Design review of a minibinder against a Rhodococcus RES domain-containing protein

The target is a RES domain-containing protein from Rhodococcus.

Target sequence: MSASRATPHLAAPPSPDTLRGRFPVHAVPAGTTTYRTHGAKFGPWWFGTSLGGRFDLPGPDGTCYTAESELITLLETWCGIRLIPSPEIAHRVISAVAVTRDLRLADATSNAAIGFGMTSEISTTTDYPLTQQWAQALRAAGFDGIRYWARHEMTHVHACYALFAPSGDQTSTVAAPTDFTVLGTDPLPDRTDLWDALHATAGIEVLDIPGSI

Starting binder: MTDKEKKQFLKWLAKYLAELLDPESRKKFKKLFDKLMKGFTSKNFVKSVVKIFQMFMKLAGNDFFDPEDLEYLE

This is the structural model for those sequences.
Amino acid sequence: MSASRATPHLAAPPSPDTLRGRFPVHAVPAGTTTYRTHGAKFGPWWFGTSLGGRFDLPGPDGTCYTAESELITLLETWCGIRLIPSPEIAHRVISAVAVTRDLRLADATSNAAIGFGMTSEISTTTDYPLTQQWAQALRAAGFDGIRYWARHEMTHVHACYALFAPSGDQTSTVAAPTDFTVLGTDPLPDRTDLWDALHATAGIEVLDIPGSI
Amino acid sequence: MTDKEKKQFLKWLAKYLAELLDPESRKKFKKLFDKLMKGFTSKNFVKSVVKIFQMFMKLAGNDFFDPEDLEYLE
């Protein structure tokens, strides 16, 4: 049996009172464009409570994930898989989105987060109960969301946002306006520029399934 | 594609995806795949491709999961 190194691990979050006003902030000005790849049947601003996501809240608030670049949304949707069947793409769209108010995100990409017991494991661990404890504490501390590095993106140039709001579909409409707006939506199969970029940078390929009319 | 070719493709896809999962998740995935193949018809081939992928993404952990993805898991 070989010895292993002991290293500090991602701690449980401190109390919301400890985090409030002290945990590092990433400010997102109103109208800042971010992106989300999603199914075509529903709007982009779905705040889920399934606890399937890294920072999902359990309700009555939920979490919606967006990213600072379009390419990250594709990498995160398919978990960095290199061969994607065309039917998996065909039912999806990519939206450019914005929130109409300033957001104060807990900055999980800041070295200052280390002082609160956070490590880079926040972005890479599969211990989702632990990362969800962080999400709950940060929400209770008054943050609008979390800025974090995507697990399946390697450059750390652009980040993801886990945004918090009441659960369900918050997409703004004329009949039911909200802060969560849509700037534009493209069918994902039409975005050959994104697929070409993924192929050139990561060797990701689309597998065409024959037999369609 | 013949029905035989469609089944071969689904088996290949499931094997490819299963190798990307940890051993515990791989066992769960294989059980789900075997159940899916019991209901296979040529008419549900395209839907089966998507369902296999959604089963994989649920086991792998997918932060960008949305309500439409849940419909495929039903």

All structures and changes in binding described here are computed predictions, not experimental observations.

The first step replaces the binder's Asp63 with Phe, and my guess from the prediction is that it weakens binding. Asp63 sits in a loop, where it forms a salt bridge with the target's Arg54 and hydrogen bonds with that residue's backbone and with Tyr128. Phe lies against the target's Gly53, Tyr65 and Glu76 but makes none of those polar links. Losing them seems to outweigh any relief from removing a negative charge near Glu76. The starting design remains the baseline.

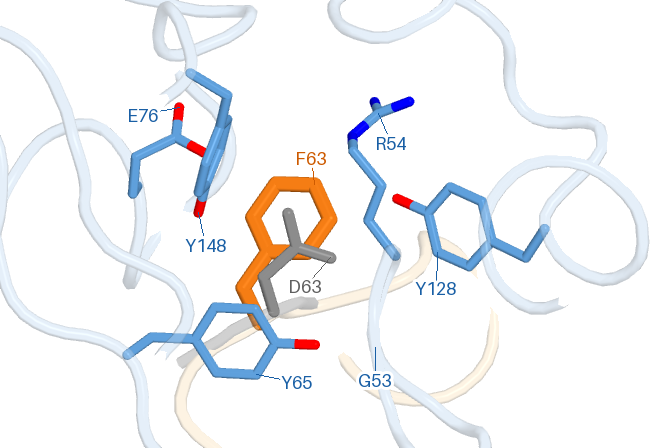
Asp63 to Phe near the target's Arg54, Tyr65, Glu76 and Tyr128, with the old side chain in gray, the new one in orange and target residues in blue. The close-ups each come from a single predicted structure, whose polar contacts are dashed; the description keeps to bonds found in a majority of the models.

Next door in the binder's loop, Phe64 to Glu is predicted to be an affinity-reducing change. The Phe ring nestles among the target's Arg36, Tyr65, Thr66, Thr73 and Glu76. Glu trades all that packing for a salt bridge with Arg36, which is probably poor compensation for vacating the pocket and bringing another acid toward Glu76.

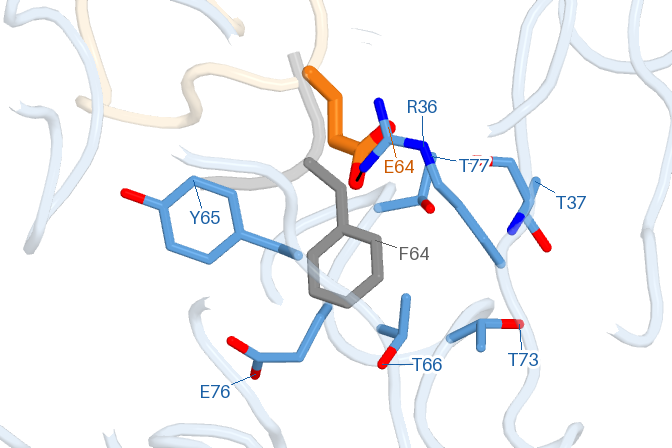
Phe64 to Glu among the target's Arg36, Tyr65, Thr66, Thr73 and Glu76.

The bottom line on Phe9 to Asp, in the binder's first helix, is poorer predicted binding. Phe9 rests on the target's Leu207 and Ile209, whereas Asp finds no lasting partner. A short, charged side chain is ill suited to covering such a greasy patch. Farther away, the binder's Glu68 and Glu71 also lose polar links to the target's loop around Lys41.

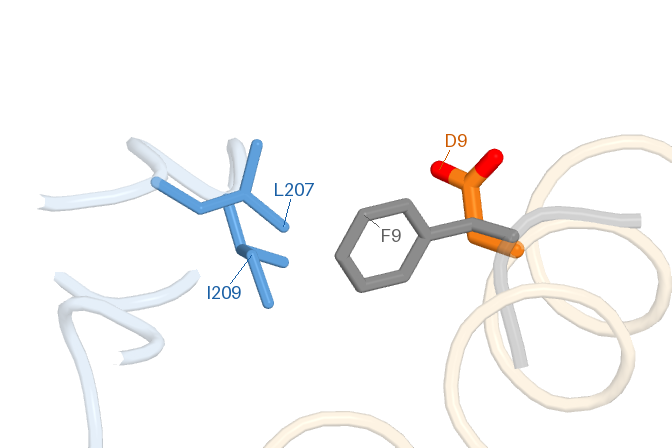
Phe9 to Asp beside the target's Leu207 and Ile209.

Val50 to Ala, in the binder's third helix, is expected to weaken binding. Val50 sits against the target's Pro87, while Ala only grazes Glu88. The likely cost is the small nonpolar contact with the proline ring, which a lone methyl group does not maintain.

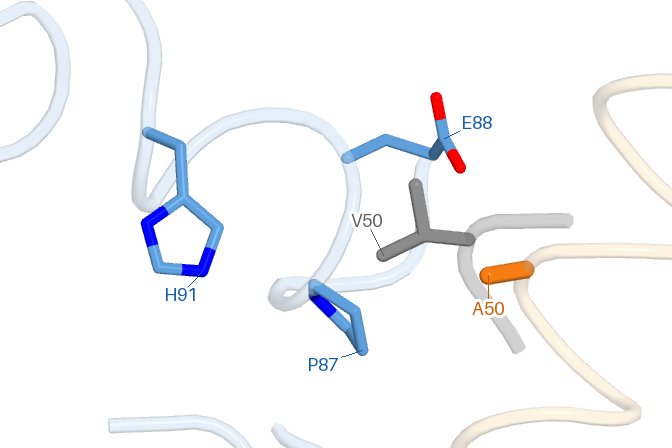
Val50 to Ala near the target's Pro87, Glu88 and His91.

The next step combines Pro67 to Ser, Glu68 to Pro and Asp69 to Asn in the binder's fourth helix, and the variant has reduced predicted affinity. In the baseline, Pro67 packs against the target's Phe42 and Trp46, Glu68 hydrogen bonds to His91 and the backbone of Ala40 and Lys41, and Asp69 pairs with Arg92. Afterward, Ser67 and Asn69 merely brush the target, and Pro68 leans on Trp46 without those hydrogen bonds. The salt bridge from the binder's Glu71 to the target's Lys41 goes too. The helix appears to lose its polar anchoring, though no one replacement can be blamed.

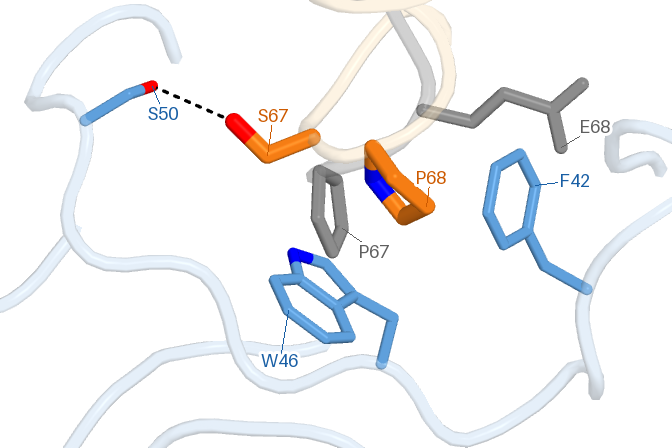
Glu68 to Pro and Pro67 to Ser near the target's Phe42, Trp46 and Ser50, with the old binder overlaid on the new pose.

Taken together, the binder replacements Tyr16 to Ala, Asp69 to Glu and Tyr72 to Leu give poorer modelled binding. Tyr16, in the first helix, covers the target's Ile81 and Leu83 and hydrogen bonds to the backbone of Arg82, and Ala does neither job. In the fourth helix, Glu69 swaps the salt bridge with the target's Arg92 for one with Arg36 and a hydrogen bond to the Gly39 backbone. Leu72 settles on the target's Phe42, where Tyr72 only skimmed His91. Losing Tyr16 is a plausible cause, but this step does not isolate it.

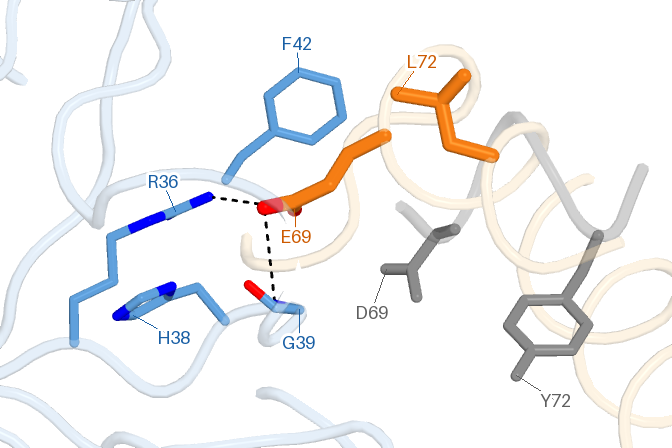
Asp69 to Glu and Tyr72 to Leu near the target's Arg36, His38, Gly39 and Phe42, with the old binder overlaid on the new pose.

Back in the binder's third helix, my computed guess is that Val50 to Trp weakens binding. The large ring lies on the target's Glu88 and His91 instead of Pro87, and the binder's Glu68 loses its hydrogen bond to His91. Since Ala also fares worse, this position seems to prefer an intermediate size.

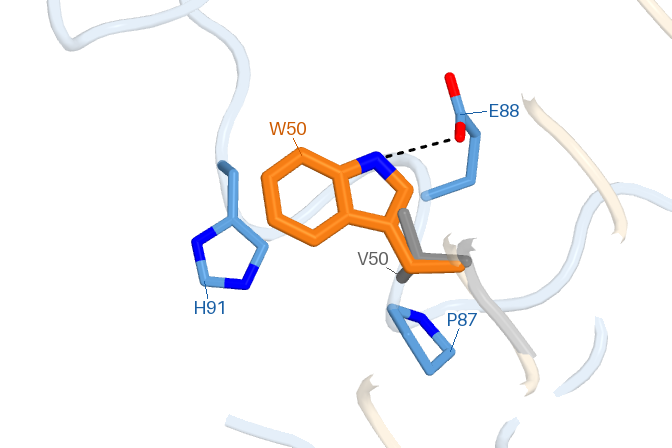
Val50 to Trp near the target's Pro87, Glu88 and His91.

In the binder's loop, Phe64 to Leu is an affinity-reducing change in the predicted complex. Leu is hydrophobic, yet it makes only glancing contact with the target's Glu76 and Thr77 in place of the ring's broad packing. The neighboring binder residue Asp63 also loses its hydrogen bond to the target's Arg54 backbone. Greasiness alone is apparently not enough here.

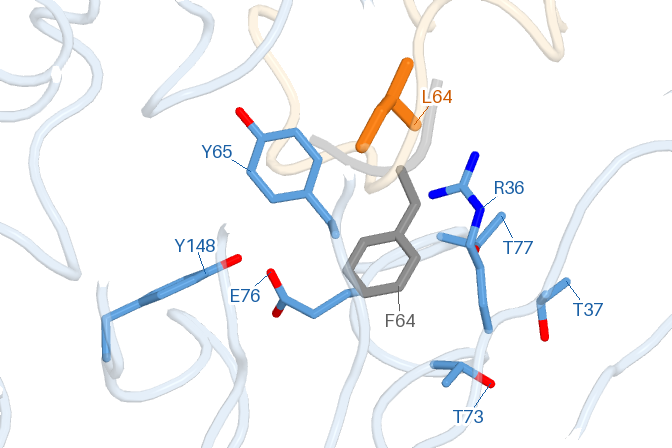
Phe64 to Leu near the target's Arg36, Tyr65, Thr73, Glu76 and Thr77.

For Phe64 to Ser, the bottom line is poorer predicted binding. Of the target residues that surround the ring, Ser keeps only Tyr65, and the binder's Asp63 loses its hold on both Tyr65 and the Arg54 backbone. This suggests that Phe64 steadies the loop as well as filling space that a small polar residue cannot.

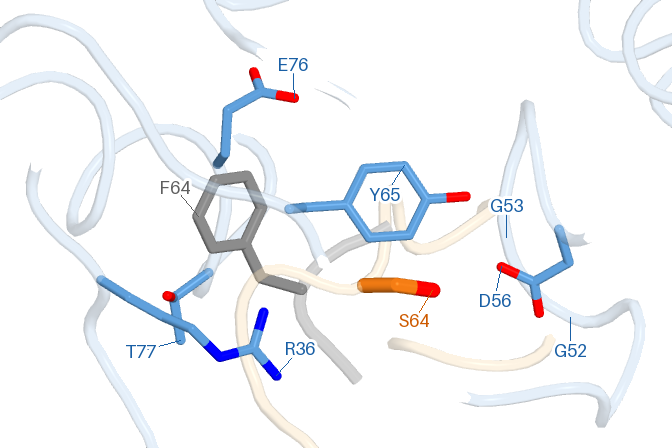
Phe64 to Ser near the target's Arg36, Gly53, Tyr65 and Glu76.

Replacing the binder's Asp63 with Trp is expected to weaken binding. Trp packs against the target's Tyr65, Thr66, Glu76 and Cys160 and hydrogen bonds to Glu76, but gives up the links to Arg54 and Tyr128. It also takes over the Thr66 contact from the binder's Phe64. As with Phe at position 63, added bulk seems no substitute for a small, well-placed polar group.

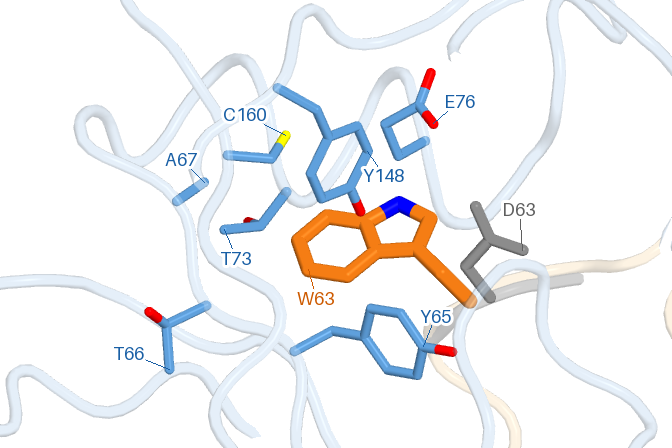
Asp63 to Trp among the target's Tyr65, Thr66, Glu76 and Cys160.

The binder's Phe64 to Met variant has reduced affinity in the prediction. Met is long and flexible, but it scarcely reaches the target's Tyr65 and keeps none of the ring's other packing. Glu, Leu, Ser and Met all fall short, which points to a need for the broad, flat shape of Phe. The baseline is still the starting design.

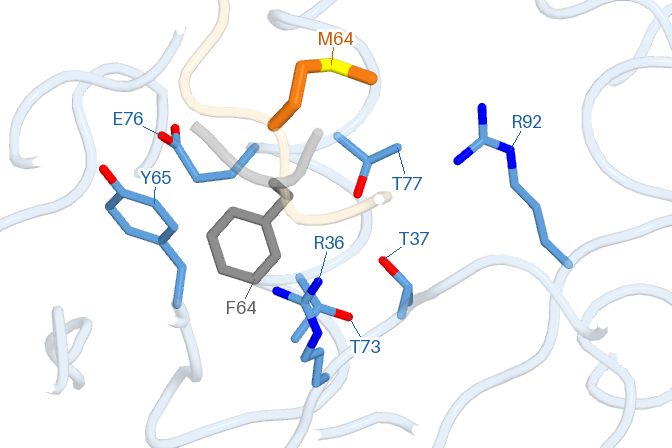
Phe64 to Met near the target's Arg36, Tyr65, Thr73 and Glu76.

The bottom line on Val46 to Asn, in the binder's third helix, is improved predicted binding. Both side chains pack on the target's Pro87, so the local contact does not explain the gain. A small shift in seating may contribute, since the binder's Phe9, Val49 and Val50 now reach the target's Pro85, Pro87 and His91, respectively. Meanwhile the binder's Gln54 loses its hydrogen bond to the target's Glu88. This variant becomes the baseline.

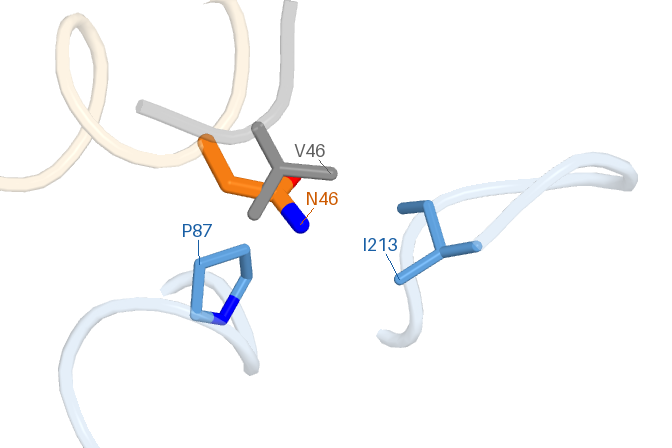
Val46 to Asn near the target's Pro87 and Ile213.

The following step makes the binder replacements Phe56 to Tyr, Asn62 to Ser and Phe65 to Leu, and my guess from the prediction is that together they strengthen binding. Tyr56, in the third helix, preserves the packing on the target's Ile81. In the loop, Asn62 hydrogen bonds to the backbone of the target's Glu76 and Thr77, and Ser keeps the Thr77 link. Leu65 retains a backbone hydrogen bond to the target's Arg36 but drops the contact with Gly52. Any benefit may be indirect, as the binder's Met57 and Phe64 gain packing on the target's Arg92 and Thr77, respectively. The credit cannot be divided, and all three replacements join the baseline.

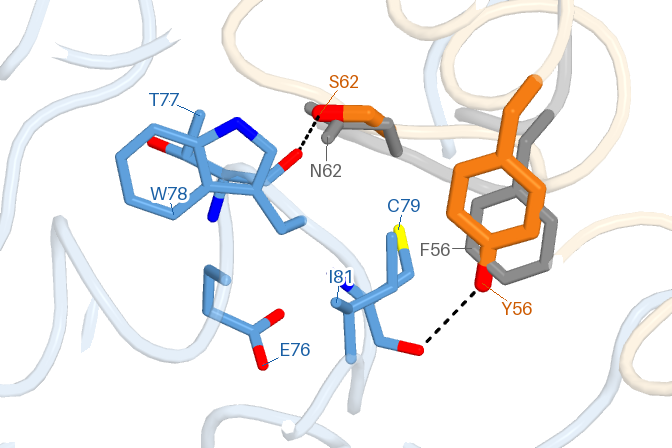
Asn62 to Ser and Phe56 to Tyr beside the target's Glu76, Thr77, Trp78, Cys79 and Ile81.

Gln54 to Ala, in the binder's third helix, is predicted to be a strongly affinity-enhancing change. Gln54 has no stable target contact in this baseline, and neither does Ala, so direct contacts do not account for the result. Ala favors helices and may help this one settle. Elsewhere, the binder's Tyr56 gains a hydrogen bond to the target's Trp78 backbone, and its Glu68 regains contact with the target's Gly39 and the Ala40 backbone, although its Leu65 and Leu70 let go of the target's Arg36 and Ser50. Ala54 is carried forward.

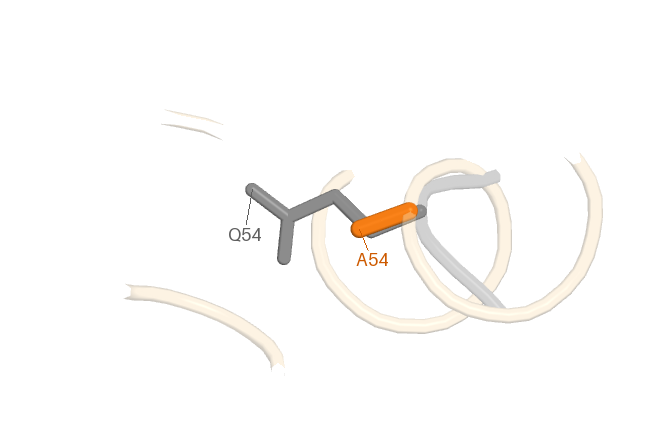
Gln54 to Ala, with no target residue close enough to be drawn.

The bottom line on Leu20 to Tyr, in the binder's first helix, is that predicted binding is essentially unaffected. Leu already packs on the target's Ile81, and Tyr keeps that contact while extending to Gly80. Either side chain seems to cover Ile81 adequately, so the baseline keeps Leu20.

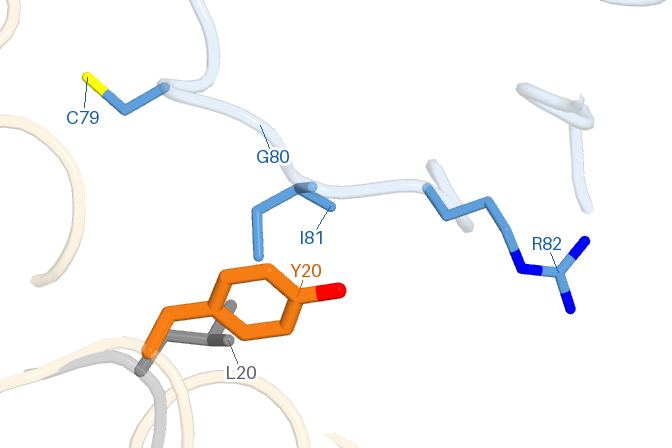
Leu20 to Tyr beside the target's Cys79, Gly80, Ile81 and Arg82.

The best design overall carries Val46 to Asn, Gln54 to Ala, Phe56 to Tyr, Asn62 to Ser and Phe65 to Leu. It is predicted to bind far better than the starting design, and its interface is modelled with confidence.

Final binder: MTDKEKKQFLKWLAKYLAELLDPESRKKFKKLFDKLMKGFTSKNFNKSVVKIFAMYMKLAGSDFLDPEDLEYLE

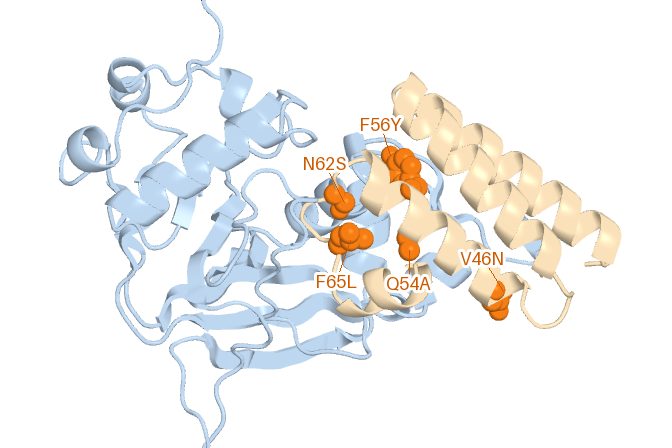
The whole final complex, with the target in pale blue, the binder in pale orange and side chains that differ from the start as orange spheres.

The predictions favor a binder that covers the target's nonpolar surface at Trp78, Ile81, Leu83, Pro85, Pro87, Leu207 and Ile209. Binder residues Phe9, Trp12, Tyr16, Phe45, Val49, Phe53 and Tyr56 supply much of that cover, though only Phe9 is tested alone. They also favor a mid-sized Val at binder position 50, Asn over Val at 46 and, strongly, Ala over Gln at 54, while position 20 accepts Leu or Tyr.

In the binder's loop, the predictions favor Phe64 in the pocket by the target's Tyr65 and Thr73, with the small, polar Asp63 hydrogen bonded to the target's Arg54 backbone. On evidence from combined replacements, they favor keeping the binder's Pro67 against the target's Phe42 and Trp46, and its acidic Glu68, Asp69 and Glu71 facing the target's His91, Arg92 and Lys41. What they disfavor in the binder is an acid at position 9, a very small or very large residue at 50, an aromatic ring at 63 and the loss of the ring at 64.